Q: The target is a DNA-binding response regulator from Bacteroidota, with this sequence: MKCLIVDDDPLICDLLFFFCEKIQEITSVTKTESGFEAVNLISETNYDIIFLDFNLPDITGKELLNIISQSTAVVMVTSHKEFALDSYNYNQIVDYLVKPIDFSLFFRGFQKAKSFNENNKQTSSAKIFIKDSNKFVHIDLTEVHFFKSEGNYISVVFENKKILTLMSMKDLELKLPQQFQRVHRSYIINLNAIDVIDSNSIKIGQNEIPISQSYEKVLHQKIHFLN

The starting minibinder is: GLLERMLEILRELSELDLDINEEFVINAFMRYVRDSERRERRGEIDYERIIRIAETIIEYLEFYIEKRGENDPDFIRLLRRLERELEEFEREQ

Backbone model:
């Protein structure tokens, strides 16, 4: 997870940095004492977590909130016990930490930000638009069982329906999230939809899908076998 | 200077019977103040920044005194010492 710390107090900035170093899931930490520098950093990088001081001397925390990506968890850091910001308009604000901050408060804020990020990743990777004739149809990838090449079209197969879209298997493979695995020149399957795996085939519902030899090793590396 | 005296105060605080949250904060402050003193010797830290550091440490000491609920003479003595050092530093401007 990438973390940004924005606080004009240098000691608080360093304290939060020190706390972040204790968290294994935080792989990158950037700190700034300047709200204007924070604007530039936010425009260049999509952070997973921002610790944001409400009372910055150069720009307001509210102004920064308006430019932060909706996918970024924001933990507000404030000197005031009574916070007047209208939190109902900012779903990405996951916690409010009142100074003085210790590790226990920091960790609470971190855990809420982590939960926010996990929910956003699942939602963002689950739904996409595909072209069906002259319309764009919003589909839920968690409901897709597999994709099948049918001449010039790709068949998007669900449990009880299918949708045709004009796309190549190569392009589809590059755009799909990792739960989808190509198993044949004509098939990309949802690993979470597999009912049975045989030596040469996969069963998903009433469909039997062949596994070509060139994909066999990659498929076995991605599936967790108990035995 | 003030940073050196702050480091002495933080070292004395670290020798007290601290809980784990207090210990983490005091250790983080000692690391930062030590690095800041080195930067001051190279001319890389200014007067306003030194004041801000001292003010934040004072806020934490006041918080710890209030949270403990007892008049811990060591915490109070060290708080008063830091307040005096800050006032003297500001007056010299």
């Amino acid at each position: 997870m990438k973390c940004l710390i924005v606080d004009d107090d240098p000691l608080i900035c360093d304290l939060l940095f020190f706390f972040c170093e204790k968290i294994q899931e935080i792989t990158s930490v950037t700190k700034t004492e300047s709200g204007f520098e924070a604007v530039n950093l936010i425009s260049e990088t999509n952070y997973d977590i921002i610790f944001l001081d409400f009372n910055l001397p150069d720009i307001t925390g509210k102004e920064l909130l308006n430019i932060i990506s909706q996918s970024t968890a924001v933990v507000m850091v404030t000197s005031h016990k009574e916070f007047a910001l209208d939190s109902y308009n900012y779903n990405q604000i996951v916690d409010y930490l009142v100074k003085p901050i210790d590790f226990s408060l920091f960790f609470r804020g971190f855990q809420k930000a982590k939960s926010f990020n996990e929910n956003n990743k699942q939602t963002s990777s689950a739904k996409i638009f595909i072209k069906d004739s002259n319309k764009f149809v919003h589909i839920d990838l968690t409901e897709v069982h597999f994709f099948k090449s049918e001449g010039n079209y790709i068949s998007v197969v669900f449990e009880n329906k299918k949708i045709l879209t004009l796309m190549s298997m190569k392009d589809l493979e590059l755009k799909l999230p990792q739960q989808f695995q190509r198993v044949h020149r004509s098939y990309i399957i949802n690993l979470n939809a597999i009912d049975v795996i045989d030596s040469n085939s996969i069963k998903i519902g009433q469909n039997e899908i062949p596994i070509s030899q060139s994909y066999e090793k990659v498929l076995h590396q991605k599936i967790h076998f108990l035995n | 200077g003030l940073l050196e005296r702050m480091l002495e105060i933080l070292r004395e605080l670290s020798e007290l019977d601290l809980d784990i949250n207090e210990e983490f904060v005091i250790n983080a402050f000692m690391r930062y103040v030590r690095d800041s003193e080195r930067r001051e010797r190279r001319g890389e830290i200014d007067y306003e920044r030194i004041i801000r550091i001292a003010e934040t440490i004072i806020e934490y000491l006041e918080f710890y005194i209030e949270k403990r609920g007892e008049n811990d003479p060591d915490f109070i003595r060290l708080l008063r010492r830091l307040e005096r050092e800050l006032e003297e530093f500001e007056r010299e401007q």

A: All structures and binding changes here are computed, and none is confirmed by measurement.

Q: How would you categorise the first trial, F29R, R31Y and R52Y in the binder?

A: Strongly affinity-reducing, by prediction. On helix 2, F29 touches target L11 and L15, and R31 pairs with target D14 and E21. On helix 3, R52 pairs with target D8 and D9. Adding charge beside leucines while removing salt bridges may explain why no reliable pose emerges.

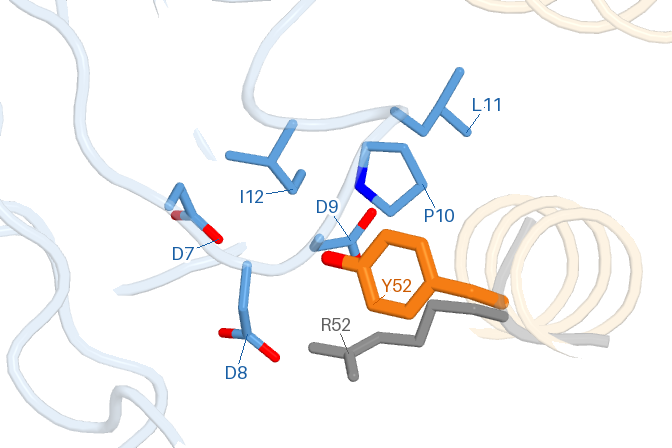
R52Y near target D8 and D9, overlaid on the earlier pose, with old side chains gray, new ones orange and target residues blue. Dashes in these pictures mark polar contacts in a single prediction; the discussion ignores those that don't recur across predictions.

Q: What would you expect from F63L with D72V?

A: Expect much weaker binding. F63, on helix 3, rests against target P100, while loop residue D72 has no lasting contact. Leucine may suit proline less than a flat ring does, but the variant's placement is too uncertain to tell.

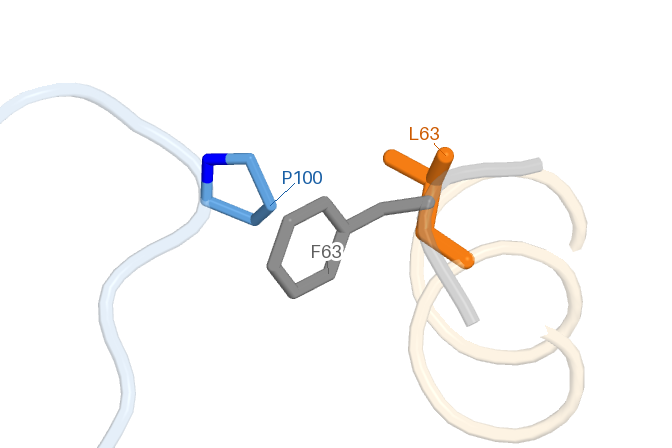
F63L beside target P100.

Q: What is your verdict on R52K, Y60D and F63M?

A: A major predicted hindrance, with no dependable pose. Y60, on helix 3, touches target I12, L15, P100 and I101 and hydrogen-bonds to the I101 backbone. Aspartate seems ill suited to that greasy site, though the accompanying changes may contribute.

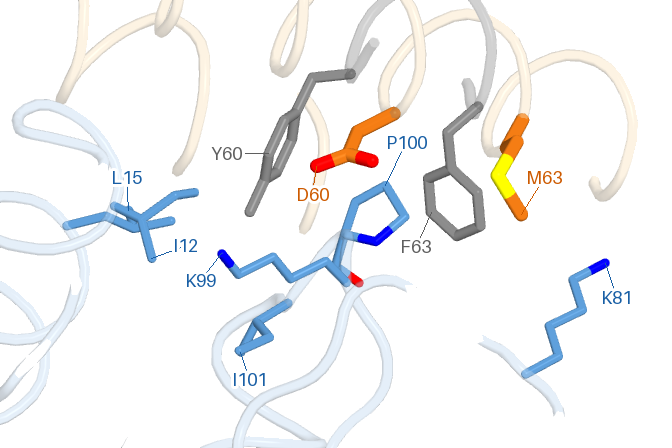
Y60D and F63M near target I12, L15, P100 and I101, overlaid on the earlier pose.

Q: Is V25A, R31P and Y32F, all on helix 2, an upgrade?

A: No, a predicted downgrade. A25 loses valine's contacts with target L15 and D102, and P31 loses arginine's salt bridges. F32 keeps target L11 and D14 but not P10. The binder shifts, possibly because proline disturbs the helix.

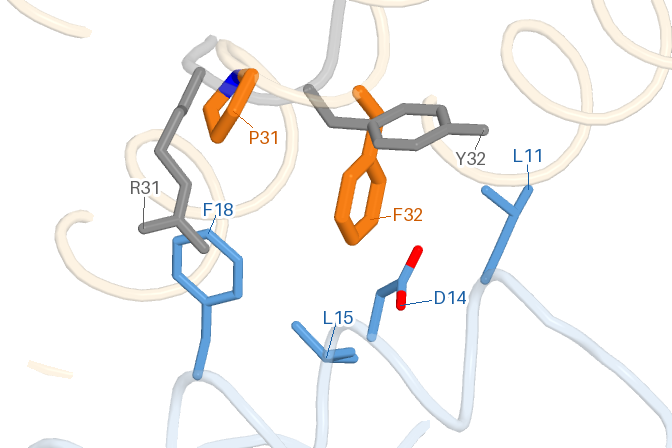
Y32F and R31P near target L11, D14 and F18, with the old binder overlaid on the new pose.

Q: Does the V25W, R31D and T56I variant gain or lose affinity?

A: It loses a great deal in the prediction and finds no convincing position. Aspartate would face the acidic target D14 and E21, and tryptophan may crowd target L15. Isoleucine cannot make the hydrogen bond from T56, on helix 3, to target D9.

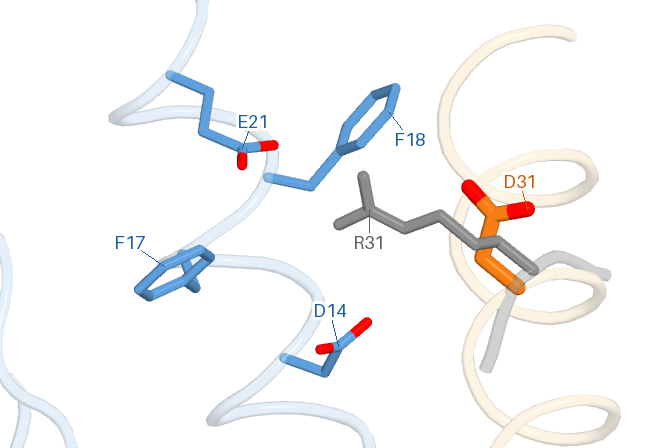
R31D near target D14 and E21, overlaid on the earlier pose.

Q: With N21D and F63M, would the complex be more or less stable?

A: Much less stable, as modelled. On helix 2, D21 still hydrogen-bonds to target S104, as asparagine does, but brings a negative charge near target D102. M63 keeps touching target P100, while binder R31 loses its bridge to target D14. Repulsion plausibly contributes.

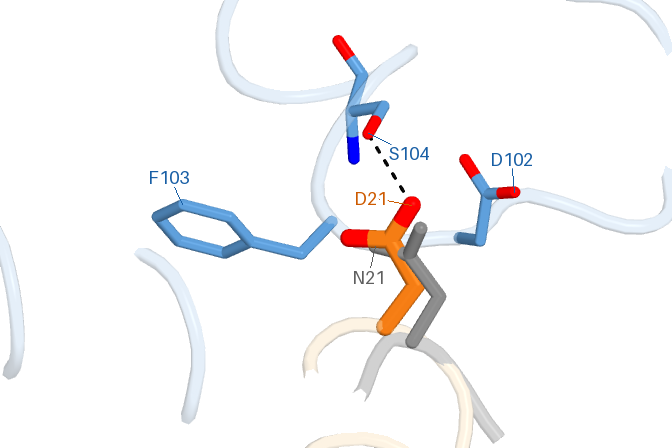
N21D beside target D102 and S104.

Q: How would you classify N21H, R31Y and R52P?

A: Predicted to reduce affinity sharply, with no trustworthy placement. Both arginines' salt bridges are given up, histidine may not reproduce N21's bond to target S104, and proline could distort helix 3.

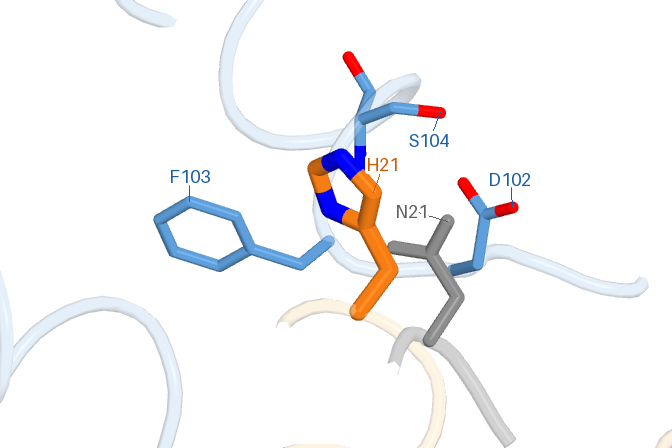
N21H beside target D102 and S104.

Q: What should I expect from R31M with F63W?

A: Expect far weaker binding. Methionine cannot form salt bridges with target D14 and E21, and tryptophan may be too bulky beside target P100. Without a credible pose, both remain guesses.

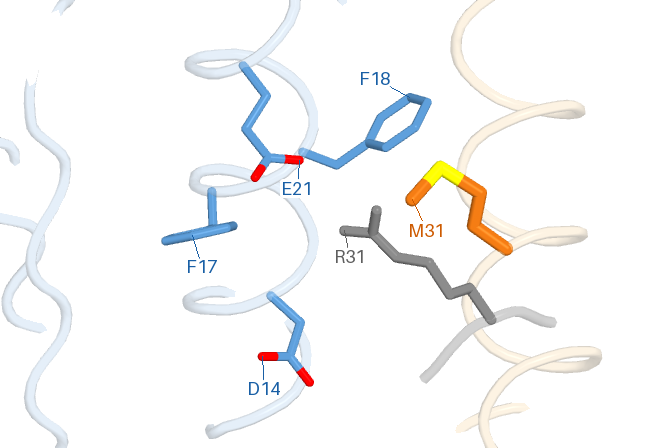
R31M near target D14, F18 and E21.

Q: Would N21I, F24Y and R49Y help or hinder?

A: Hinder greatly, by prediction, leaving the pose unresolved. F24, on helix 2, touches target F103. R49, on helix 3, touches target P10 and pairs with target E33. Losing that salt bridge and N21's hydrogen bond could be the cost.

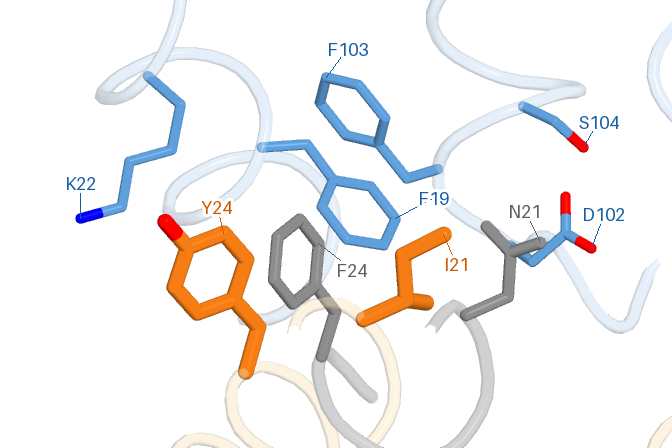
F24Y and N21I near target D102, F103 and S104.

Q: Does F29E with K67M improve on the best design so far?

A: No, it is a steep predicted downgrade, with no secure placement. K67, on helix 3, has no steady contact here, so suspicion falls on trading F29's ring for a charge beside target L11 and L15.

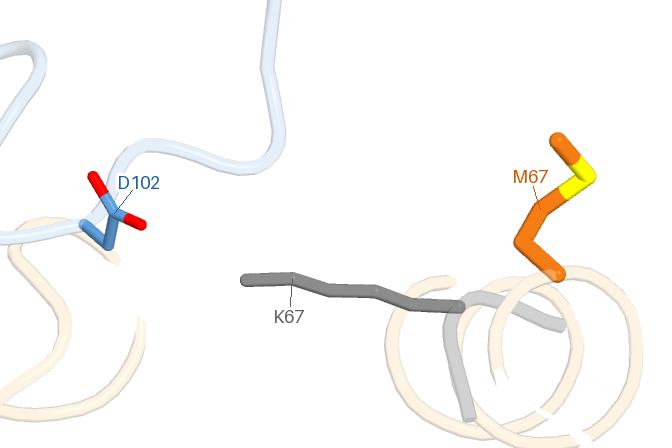
K67M near target D102, overlaid on the earlier pose.

Q: Is affinity gained or lost with A28L, R31F and I57A?

A: Much is lost, in the prediction, and no clear pose forms. A28, on helix 2, lies against target F18, where leucine might not fit. Shrinking I57, on helix 3, could leave a gap at target L11, and phenylalanine cannot replace R31's charge.

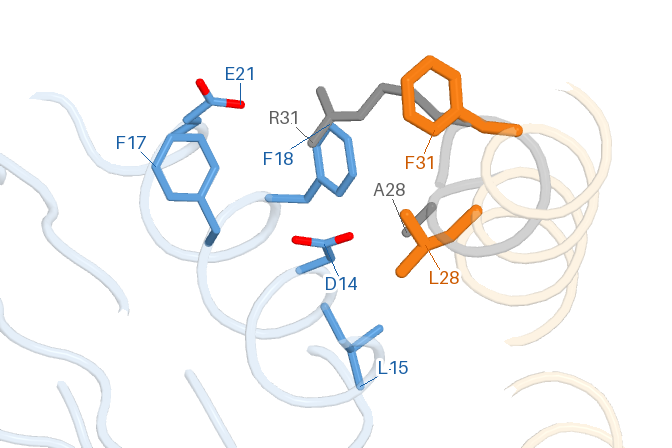
A28L and R31F near target D14, F18 and E21.

Q: Would I20E, N21T and R52M make the complex more or less stable?

A: Much more stable, as modelled, and all three carry forward. The binder shifts. On helix 2, I20 has no steady contact, but E20 touches target F18 and forms a salt bridge with target K22. T21 meets target F19 instead of D102 and S104, and binder F24 moves from target F103 to D14, L15 and F18. M52 gives up arginine's bridges and makes no lasting contact. The new seating may outweigh that loss, but no single change can be credited.

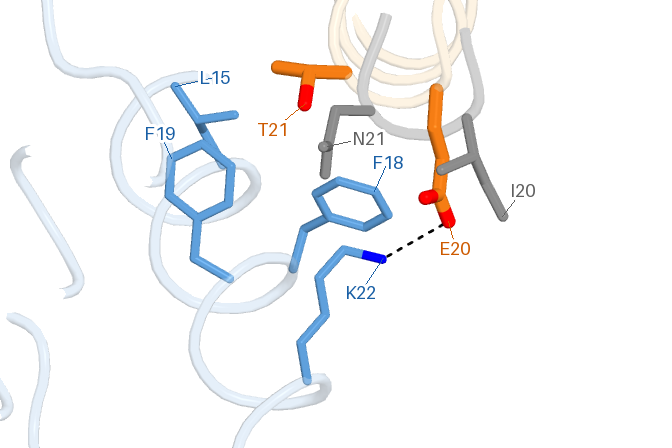
N21T and I20E near target F18, F19 and K22, with the old binder overlaid on the new pose.

Q: Where would you place E48R with I57F, both on helix 3?

A: Affinity-enhancing, by prediction, so both join the best design so far. Position 48 has no steady contact either way. F57 touches target L11 as isoleucine does, and binder T56 gains contacts with target D9 and I12. The ring may fill the space better, or arginine may suit the acidic surface at a distance.

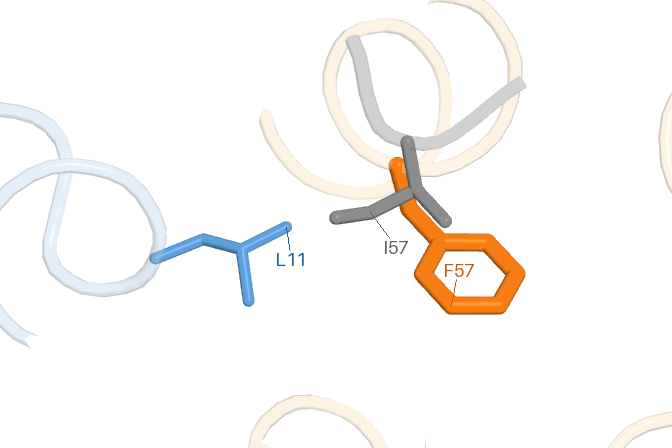
I57F beside target L11.

Q: What would you expect of E59F and Y64S, also on helix 3?

A: Expect roughly unchanged binding, so neither is kept. F59 retains glutamate's contact with target P100 and adds K99. S64 loses tyrosine's contact with target D102 and its hydrogen bond to the I101 backbone. Gains and losses may cancel.

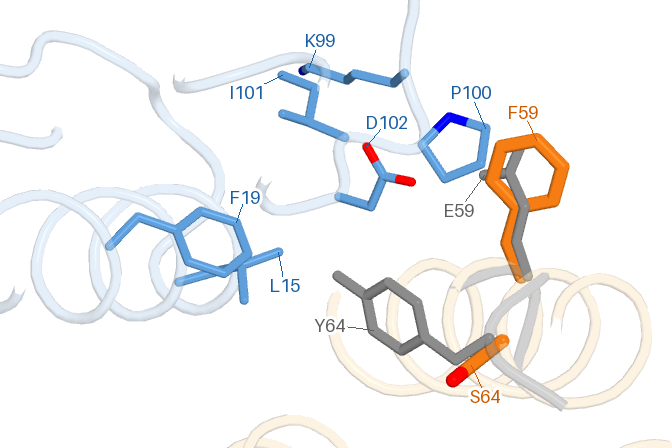
E59F and Y64S near target K99, P100, I101 and D102.

Q: What is your call on F24Y, Y60F and F63V?

A: A severe predicted hindrance, without a reliable pose. Phenylalanine lacks Y60's hydroxyl for bonding to the target I101 backbone, and valine offers less surface to target P100 and D102. Y24 adds a polar group near target D14 and F18. Any of these could matter.

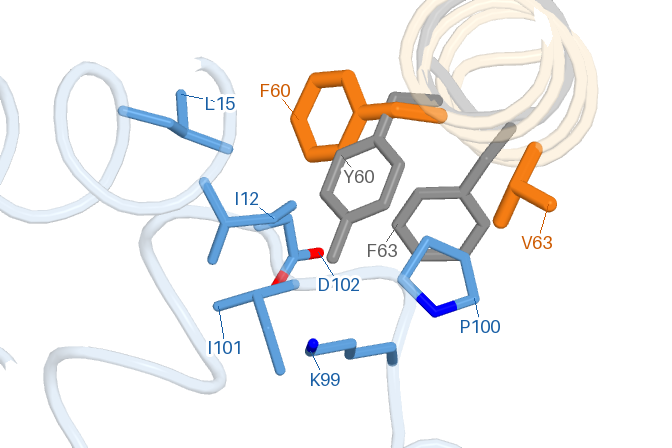
Y60F and F63V near target L15, P100, I101 and D102, overlaid on the earlier pose.

Q: Is E20Q with I53N an upgrade?

A: No, a predicted downgrade. Q20 still touches target F18, but the salt bridge to K22 becomes a hydrogen bond. On helix 3, I53 nestles against target P10 and L11, whereas polar N53 only grazes D9 and P10. Binder R49 also loses its bridge to target E33. Weaker charge pairing and looser packing may both count.

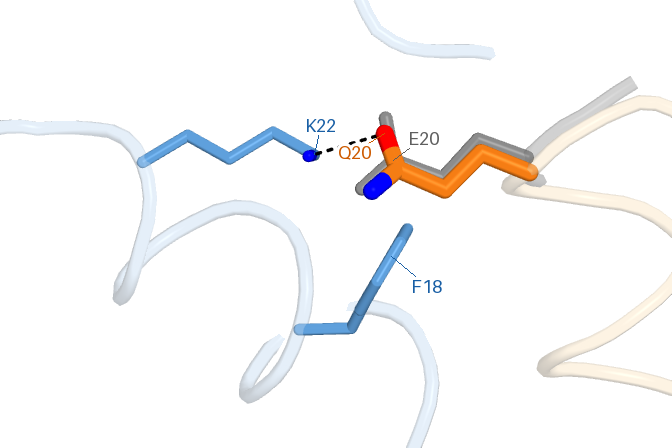
E20Q beside target F18 and K22.

Q: Does the I53V and F63W variant gain or lose affinity?

A: It is predicted to lose heavily, and its placement is uncertain. Valine may underfill the space at target P10 and L11, while tryptophan may crowd P100 and D102.

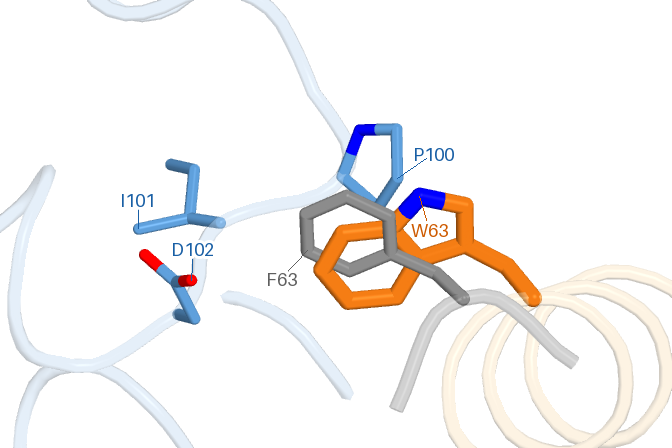
F63W near target P100, I101 and D102.

Q: Which design is best overall?

A: The one carrying I20E, N21T, E48R, R52M and I57F, with a confidently modelled interface and far better predicted binding than the start: GLLERMLEILRELSELDLDETEEFVINAFMRYVRDSERRERRGEIDYRRIIMIAETFIEYLEFYIEKRGENDPDFIRLLRRLERELEEFEREQ

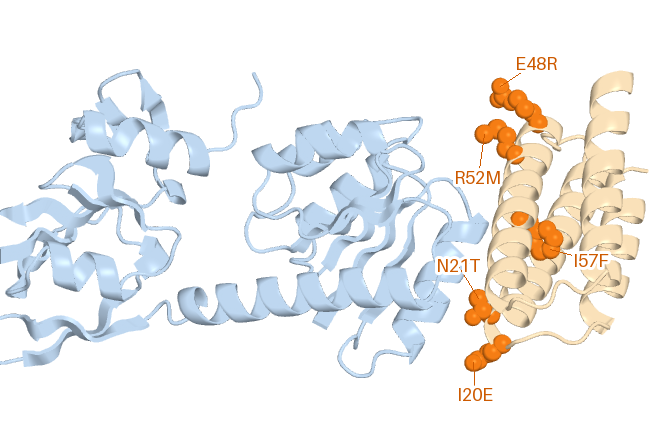
The final complex, with the target pale blue, the binder pale orange and side chains that differ from the start as orange spheres.

Q: What does this target want from a binder?

A: The predictions favor a hydrophobic centre with polar partners around it. Binder V25, I53 and F57 cover target L11, and F24 lies against target F18. Y60 spans target I12, L15, P100 and I101 while hydrogen-bonding to the backbone, and F63 sits against P100.

Around these, they favor an acid at binder position 20 for target K22, and positive side chains at 49 and 67 for target E33 and D102. Small threonines serve at 21, against target F19, and at 56, bonding to target D9. The starting salt bridges from R31 and R52 are absent from the final interface.

They argue against acids facing target acids, charges in the hydrophobic centre, helix prolines, shrinking I53, and replacing Y60 or F63. Every trial combines changes, so these preferences are inferences.